Substitutions in a minibinder against a DUF4347 protein

The target is a DUF4347 domain-containing protein from Bacteroidota.

Target sequence: MKTKSNQKKLMSSLLFFCMVFSISWAQTDEVVVIDSEYTQKSIVLEQLPQSTTVIEVGHSENPWKTVRHFLEDNTTVKTIHLFADTSNNALQLGGIAYDSERIDQEFELSMLEGVYQGTNIQLLVYDCNLGSNADGLALIKQISAMSYFNIATATNCTSVFDSNFSFDYKTMNQPISSSIFK

Starting binder sequence: GEFIMEFIVELPSGSRLMVFMTERFLLIKVLTPDFEQDSVTIPAEDVDESIVEEAEKIIYALAKSKKASKPSEEDLEELKELLRIYVEYLKQ

Predicted complex (target, then binder):
Amino acid sequence: MKTKSNQKKLMSSLLFFCMVFSISWAQTDEVVVIDSEYTQKSIVLEQLPQSTTVIEVGHSENPWKTVRHFLEDNTTVKTIHLFADTSNNALQLGGIAYDSERIDQEFELSMLEGVYQGTNIQLLVYDCNLGSNADGLALIKQISAMSYFNIATATNCTSVFDSNFSFDYKTMNQPISSSIFK
Amino acid sequence: GEFIMEFIVELPSGSRLMVFMTERFLLIKVLTPDFEQDSVTIPAEDVDESIVEEAEKIIYALAKSKKASKPSEEDLEELKELLRIYVEYLKQ
């Protein structure tokens, strides 16, 4: 009776540990970063491909610091898919309204540059507002200049879930990935 | 990669000199008002006492690259003092 119970617990713990280790072990080249208060969060989570790695960012930590910590632990990541509410000139992320002035004071973006300079990380912004106007595009360029990320967004869309959604604006002259929904 | 110290000043040209001293790296950056930039990253393990004088040469090259003005002598001397503190911290 003792040997059966101990063997089952050992086998279950070993299988669970192996599965958890295999799932988290350096096999991801992309990550979804989603704001905890994103208005379409449940829709996004339902439509993501199976086994997609997702980070929710909330109010408890600076969102760019959370991204940096994840990238430090997951060195194979090349692509970040970002989902957050926006206006024409601001990104709502981690409880912070990031307009140009607030981005200008966000030194965690410089930490990202220092860690990942030359790694060609892509930040794909799933949004139809920022790319539709000059102030929004300037904000995207500003974030790119402070982080060294290759940032892309759409300039003419109504829904990020449309089959013809594409990233037709990018801050750097390097290739970018397609939508995670395709 | 936590911050230890940062040094940020506006140059007369309107560009910013930004220096981030961290446990993993030293980042020296010039950022223009229209969001163009040039920077140098030095791994912390490669930072020694020579950085106090070498940083001036790096800053002048970055400023020239971005057509920015030089920092004042007062600002540069303040940065050199911070760099001395940074070098001592890294020895621990």

All structures and binding effects here are model predictions, and experiments might show something different.

1. The first candidate combines Leu27Ile in binder strand 3 with Asp34Leu in a loop. Leu27 rests against target Glu113, and the Asp34 backbone hydrogen-bonds to target Lys141. The candidate ranks lower than the starting design, which remains the current lead. The binder shifts, Ile27 meets target Met111 and Gly114, and Leu34 finds no steady partner. Binder Glu36 also loses its salt bridge to Lys141. Either substitution could be responsible.

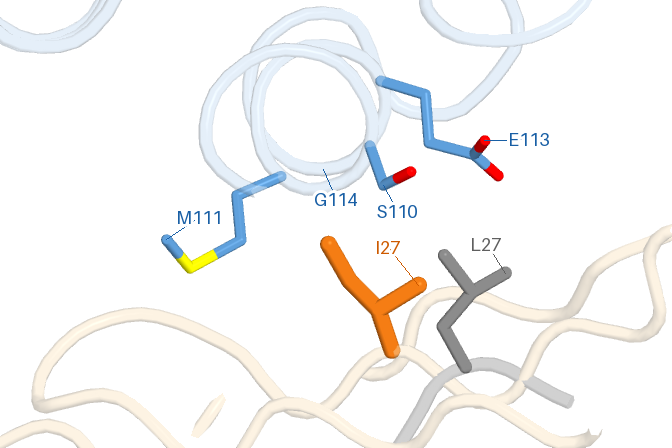
Leu27Ile near target Ser110, Met111, Glu113 and Gly114, with the old side chain gray, the new one orange and target residues blue. The close-ups each come from a single predicted structure, whose polar contacts are dashed; the text follows the consensus of the predictions, so the two can differ.

2. Phe25Leu replaces a strand 3 ring that covers target Met111 and Gly114. It ranks far lower. Leucine keeps only the Gly114 contact, and hydrogen bonds to target Lys141 and Gln117 disappear elsewhere. Because glycine has no side chain, a broad ring probably covers this stretch of helix better than leucine can.

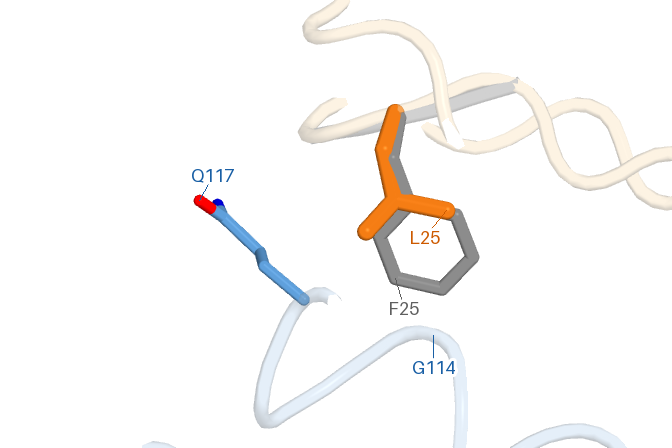
Phe25Leu near target Gly114 and Gln117, with the old binder overlaid on the new pose.

3. Phe3Met in a loop joins Lys29Trp in strand 3 and Gln37Met in strand 4. Phe3 touches target Phe107 and Met111, Lys29 pairs with target Glu113 and hydrogen-bonds to the target's Ala145 backbone, and Gln37 grazes target Glu113, Ala145 and Tyr148. Together they rank far lower. The binder cannot be placed reliably, so its new contacts are unknown. Trading a salt bridge for a bulky ring is one possible cause.

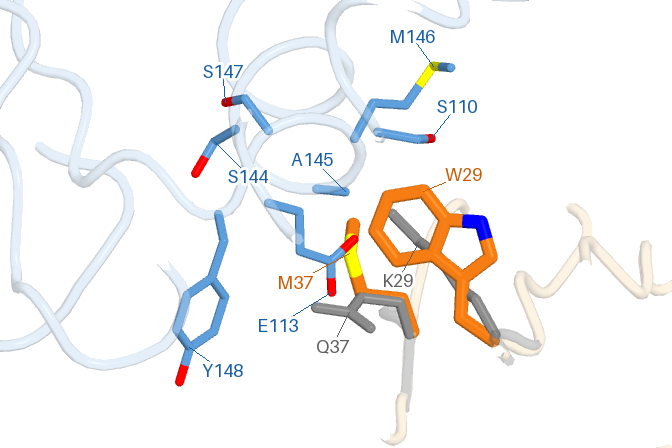
Lys29Trp and Gln37Met overlaid on the earlier pose, near target Ser110, Glu113, Ala145, Met146 and Tyr148.

4. Arg16Met in strand 2 and Phe25Met in strand 3 replace the salt-bridge partner of target Asp104 and the ring over target Met111 and Gly114. This candidate ranks far lower, and no dependable binding arrangement emerges. Methionine offers neither a charge nor a flat face, and either loss may matter.

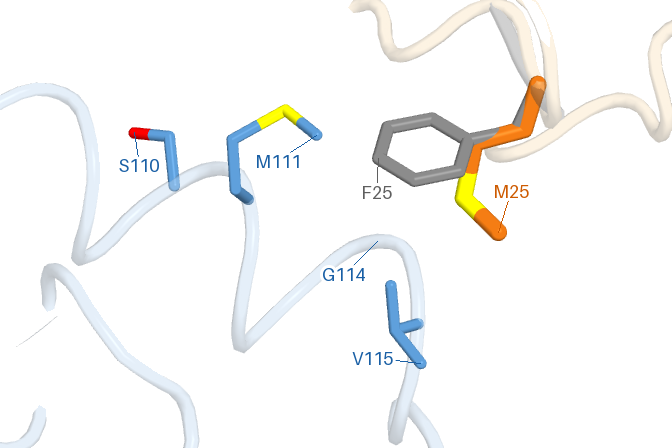
Phe25Met overlaid on the earlier pose, near target Ser110, Met111, Gly114 and Val115.

5. Lys67Gly removes a loop side chain that has no lasting contact with the target. It ranks higher and becomes the current lead. The pose shifts, but glycine makes no steady contact either, so the contacts do not explain the gain. Its backbone freedom may suit the loop.

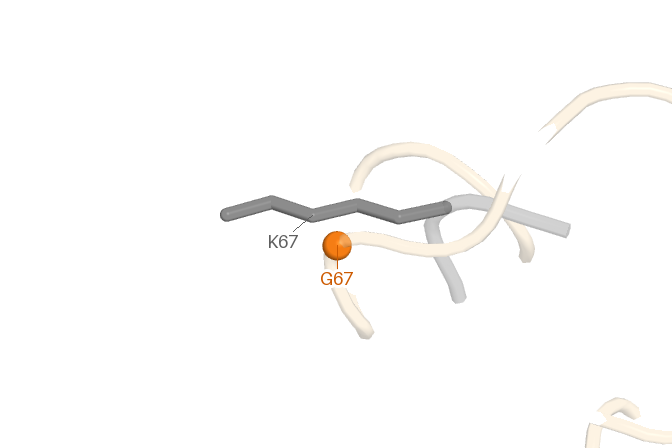
Lys67Gly, with no target residue close enough to draw.

6. In strand 4, Ser39Asp replaces a serine that hydrogen-bonds to target Glu113 and Gln117. The result ranks far lower. Aspartate keeps the Gln117 bond but puts a negative charge beside Glu113, and binder Thr41 loses touch with target Gly114. Repulsion between the two carboxylates is the likely cost.

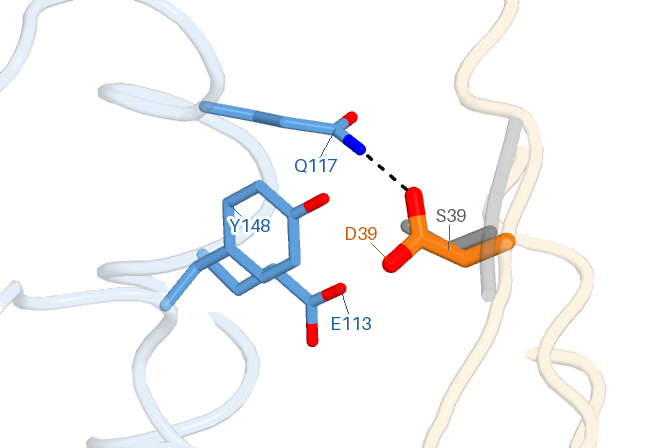
Ser39Asp near target Glu113, Gln117 and Tyr148.

7. Arg16Lys in strand 2 comes with Gln37Arg in strand 4. In the current lead, Arg16 pairs with target Asp104, and Gln37 lies against target Ala145 and Tyr148. The candidate ranks far higher, and both substitutions are carried forward. Lys16 keeps its salt bridge, while Arg37 retains the packing and adds a salt bridge to target Glu113. Nearby, binder Leu27 reaches target Met111, and binder Lys29 bonds to the backbone of target Ser110. Arginine's long, positively charged side chain plausibly suits both packing and pairing, though neither substitution is tested alone.

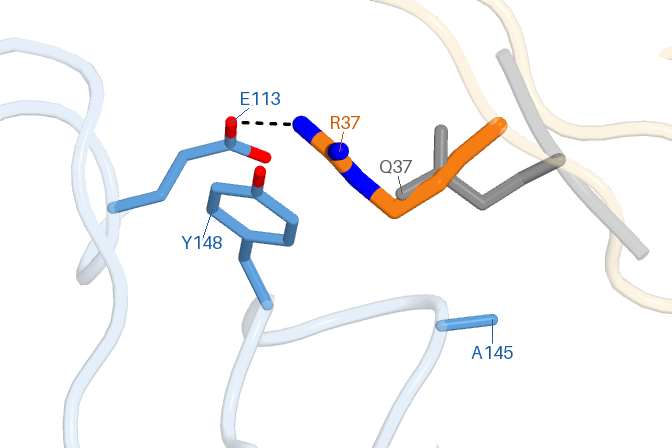
Gln37Arg near target Glu113, Ala145 and Tyr148.

8. Ile4Val shortens a strand 1 residue touching target Met111, while Asp75Ala changes a helix 2 residue with no steady target partner. The ranking is about the same, so the current lead stays. Valine still reaches Met111 and Ala75 gains no contact, consistent with a largely unaltered interface.

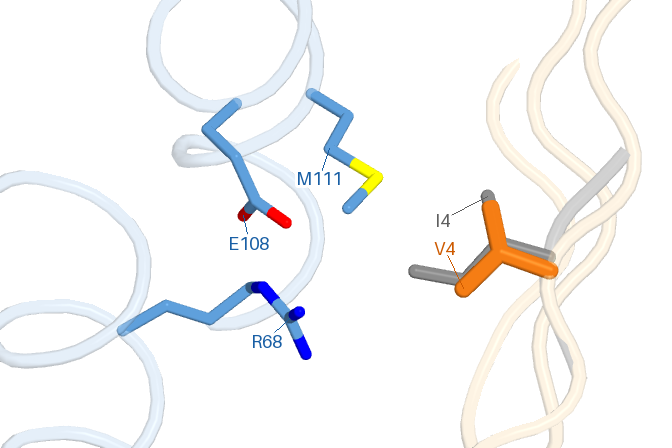
Ile4Val near target Arg68, Glu108 and Met111.

9. Phe25Ile in strand 3 is paired with Arg37Thr in strand 4. Phe25 covers target Gly114, while Arg37 bridges to target Glu113 and lies along target Ala145 and Tyr148. The pair ranks far lower. Ile25 only brushes target Gly114 and Gln117, and Thr37 keeps just Tyr148. Both branched replacements seem too short for these sites, and threonine also lacks the charge.

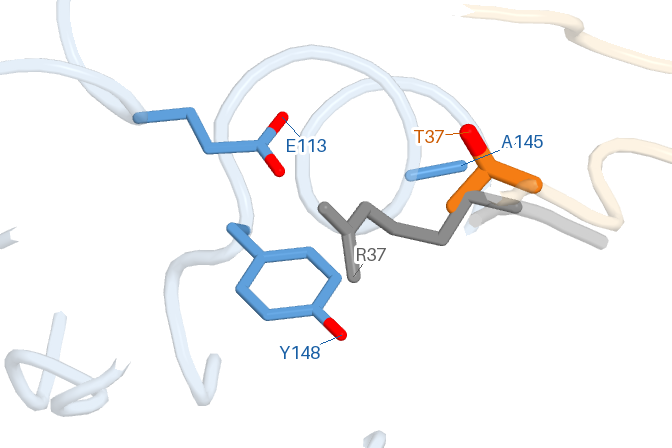
Arg37Thr near target Glu113, Ala145 and Tyr148.

10. Ile4Val now appears alone, at the strand 1 contact with target Met111. It ranks lower. Valine still touches Met111, but binder Leu27 no longer does, and binder Glu2 loses its hydrogen bond to target His69. The missing methyl group may loosen this patch, although the level result in candidate 8 suggests that any cost depends on context.

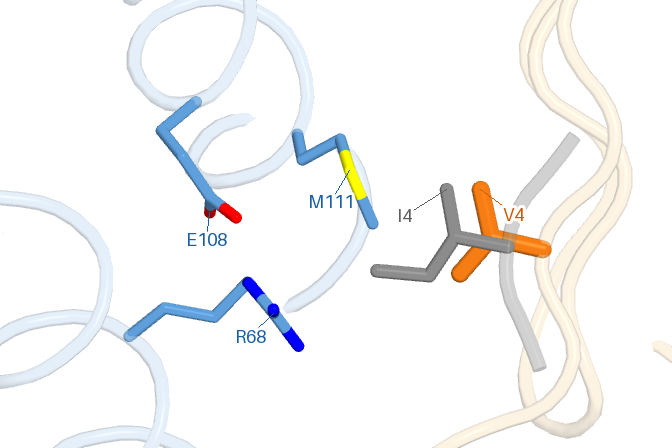
Ile4Val beside target Arg68, Glu108 and Met111.

11. Lys29Tyr and Arg37His, in strands 3 and 4, replace both salt-bridge partners of target Glu113. Lys29 also bonds to the backbone of target Ser110 and Met146, and Arg37 touches target Ala145 and Tyr148. This candidate ranks lower. Both rings find packing and backbone hydrogen bonds, and His37 hydrogen-bonds to Glu113, but the salt bridges are gone. Largely neutral groups apparently serve this glutamate less well than positive ones.

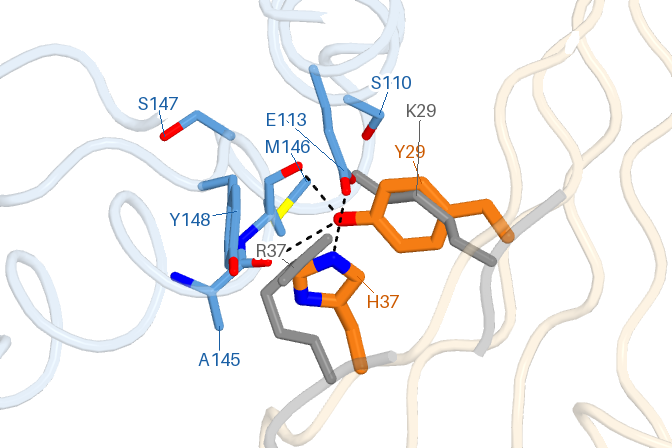
Lys29Tyr and Arg37His near target Ser110, Glu113, Ala145, Met146 and Tyr148.

12. Phe20Arg changes a strand 2 ring seated against target Phe107, Ser110 and Met111. It ranks far lower. Arginine still touches Phe107 and Ser110 and adds a hydrogen bond to the serine, but both it and binder Ile4 lose Met111. A charged group is probably costly to bury in this mostly hydrophobic patch, even with a new hydrogen bond.

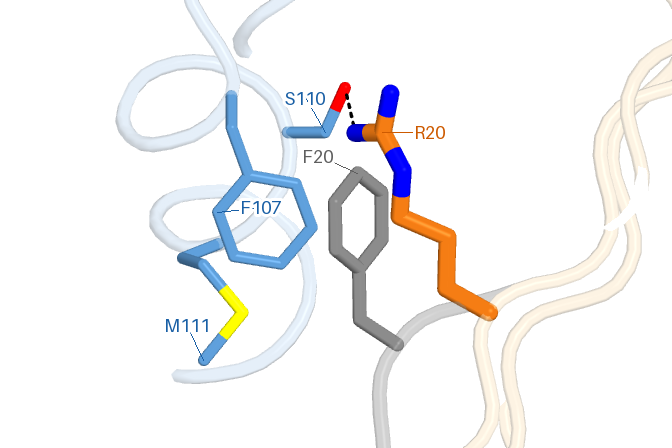
Phe20Arg near target Phe107, Ser110 and Met111.

13. Asp34Gln alters a loop residue that has no steady target contact in the current lead. The ranking is essentially unchanged, and the substitution is not kept. Glutamine finds no partner either, suggesting that the charge here matters little.

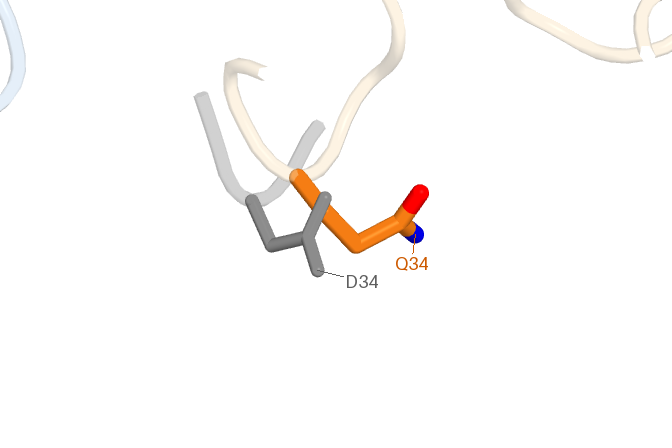
Asp34Gln, with no target residue close enough to draw.

14. Met18Thr in strand 2 accompanies Ala63Val in helix 1. Met18 just grazes target Ser110, and Ala63 has no stable target contact. The combination ranks lower. Neither new residue engages the target, binder Ile4 moves from target Met111 to Phe107, and binder Glu2 loses its bond to target His69. The effect may be indirect, through the binder's own packing.

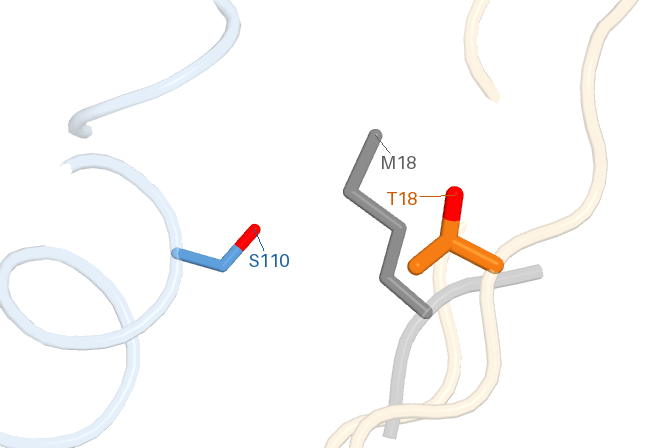
Met18Thr near target Ser110.

15. Glu2Ile replaces a loop glutamate that forms a salt bridge with target Arg68, hydrogen-bonds to target His69 and sits near the like charge of target Glu72. The candidate ranks lower. Isoleucine makes no steady contact, so the two polar interactions appear to be worth more than relief from the repulsion.

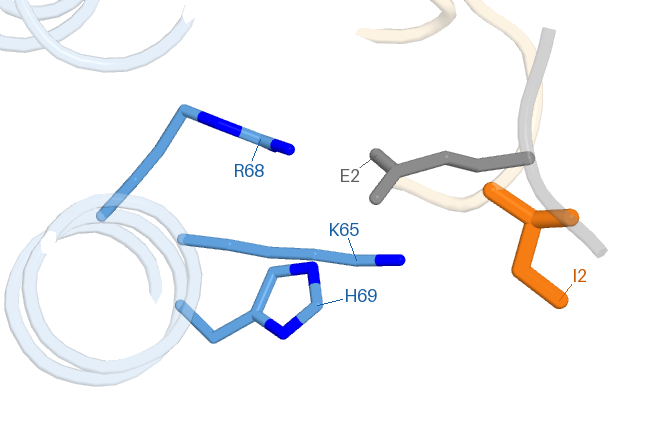
Glu2Ile near target Lys65, Arg68 and His69.

16. Ile4Val, Met5Leu and Glu10Lys all fall in strand 1. Of the old residues, only Ile4 steadily touches the target, at Met111. The candidate ranks about level with the current lead and is not adopted. Val4 keeps that contact and the other two gain none, which may be why little changes.

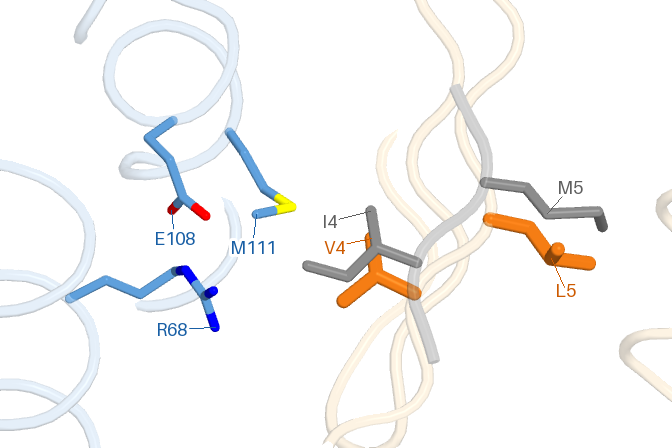
Ile4Val and Met5Leu, with target Arg68, Glu108 and Met111.

17. Ile4Thr in strand 1 joins Arg37Ser in strand 4. Ile4 leans on target Met111, and Arg37 engages target Glu113, Ala145 and Tyr148. The result ranks far lower. Thr4 loses its contact, and Ser37 makes only a hydrogen bond to the Ala145 backbone. Small polar residues likely give up too much packing and charge pairing, though their shares cannot be separated.

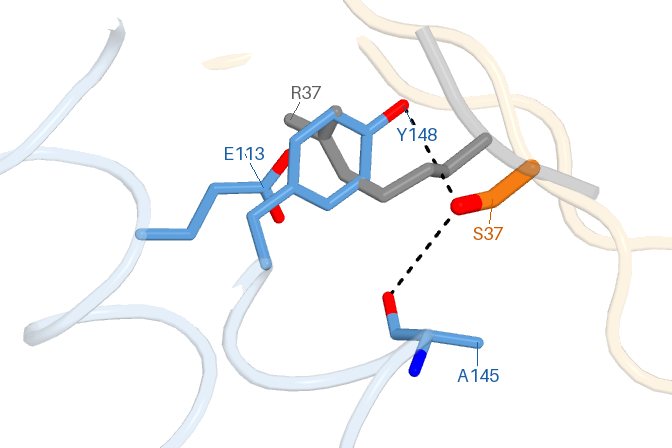
Arg37Ser near target Glu113, Ala145 and Tyr148.

18. Glu10Lys in strand 1, Phe35Leu in strand 4 and Glu45Ser in a loop come together. Phe35 rests on target Gln142, while neither glutamate has a steady target contact. The candidate ranks higher, and all three are kept. Leu35 fits against target Lys141, Gln142 and Ala145, while Lys10 and Ser45 remain unpartnered. Leucine may match this helix surface better, but the binder's less negative charge could also help near an acidic site.

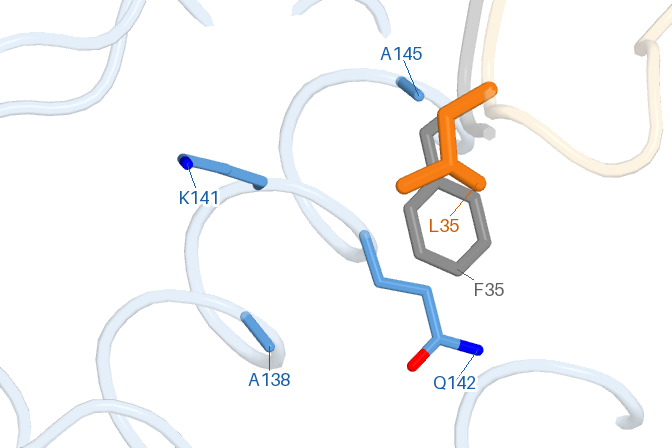
Phe35Leu near target Ala138, Lys141, Gln142 and Ala145.

Candidate 18 is the best design overall, carrying Glu10Lys, Arg16Lys, Phe35Leu, Gln37Arg, Glu45Ser and Lys67Gly. It ranks far higher than the start, and its interface is predicted with confidence.

Final binder sequence: GEFIMEFIVKLPSGSKLMVFMTERFLLIKVLTPDLERDSVTIPASDVDESIVEEAEKIIYALAKSKGASKPSEEDLEELKELLRIYVEYLKQ

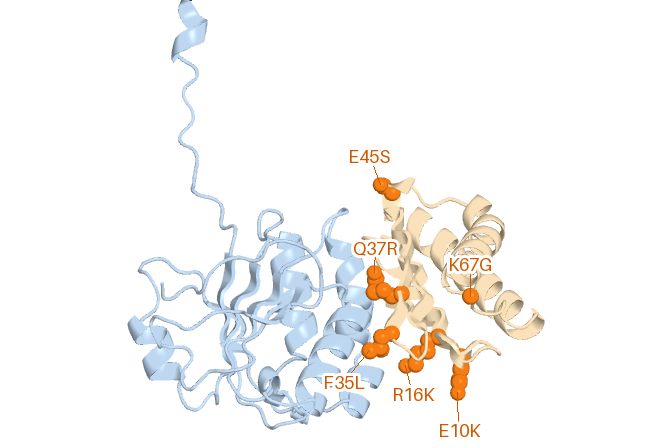
The final complex, with the target pale blue, the binder pale orange and side chains that differ from the start as orange spheres.

Against this target, the predictions favor positive side chains facing the acidic residues: binder Lys29 and Arg37 around target Glu113, and lysine or arginine at binder position 16 opposite target Asp104. Binder Ser39 gives Glu113 a neutral hydrogen-bond partner, while binder Glu2 engages target Arg68 and His69.

For packing, they favor phenylalanine at binder positions 20 and 25, along the target helix from Ser110 to Val115, with binder Ile4 and Leu27 against target Met111. Leucine at binder position 35 appears to suit the target helix bearing Lys141, Gln142 and Ala145.

The predictions argue against an acid at binder position 39, arginine at 20, a smaller aliphatic residue at 25 and a hydrophobic replacement at 2. Removing the positive charge at binder position 29 or 37 also looks unfavorable, though that evidence comes only from combined substitutions.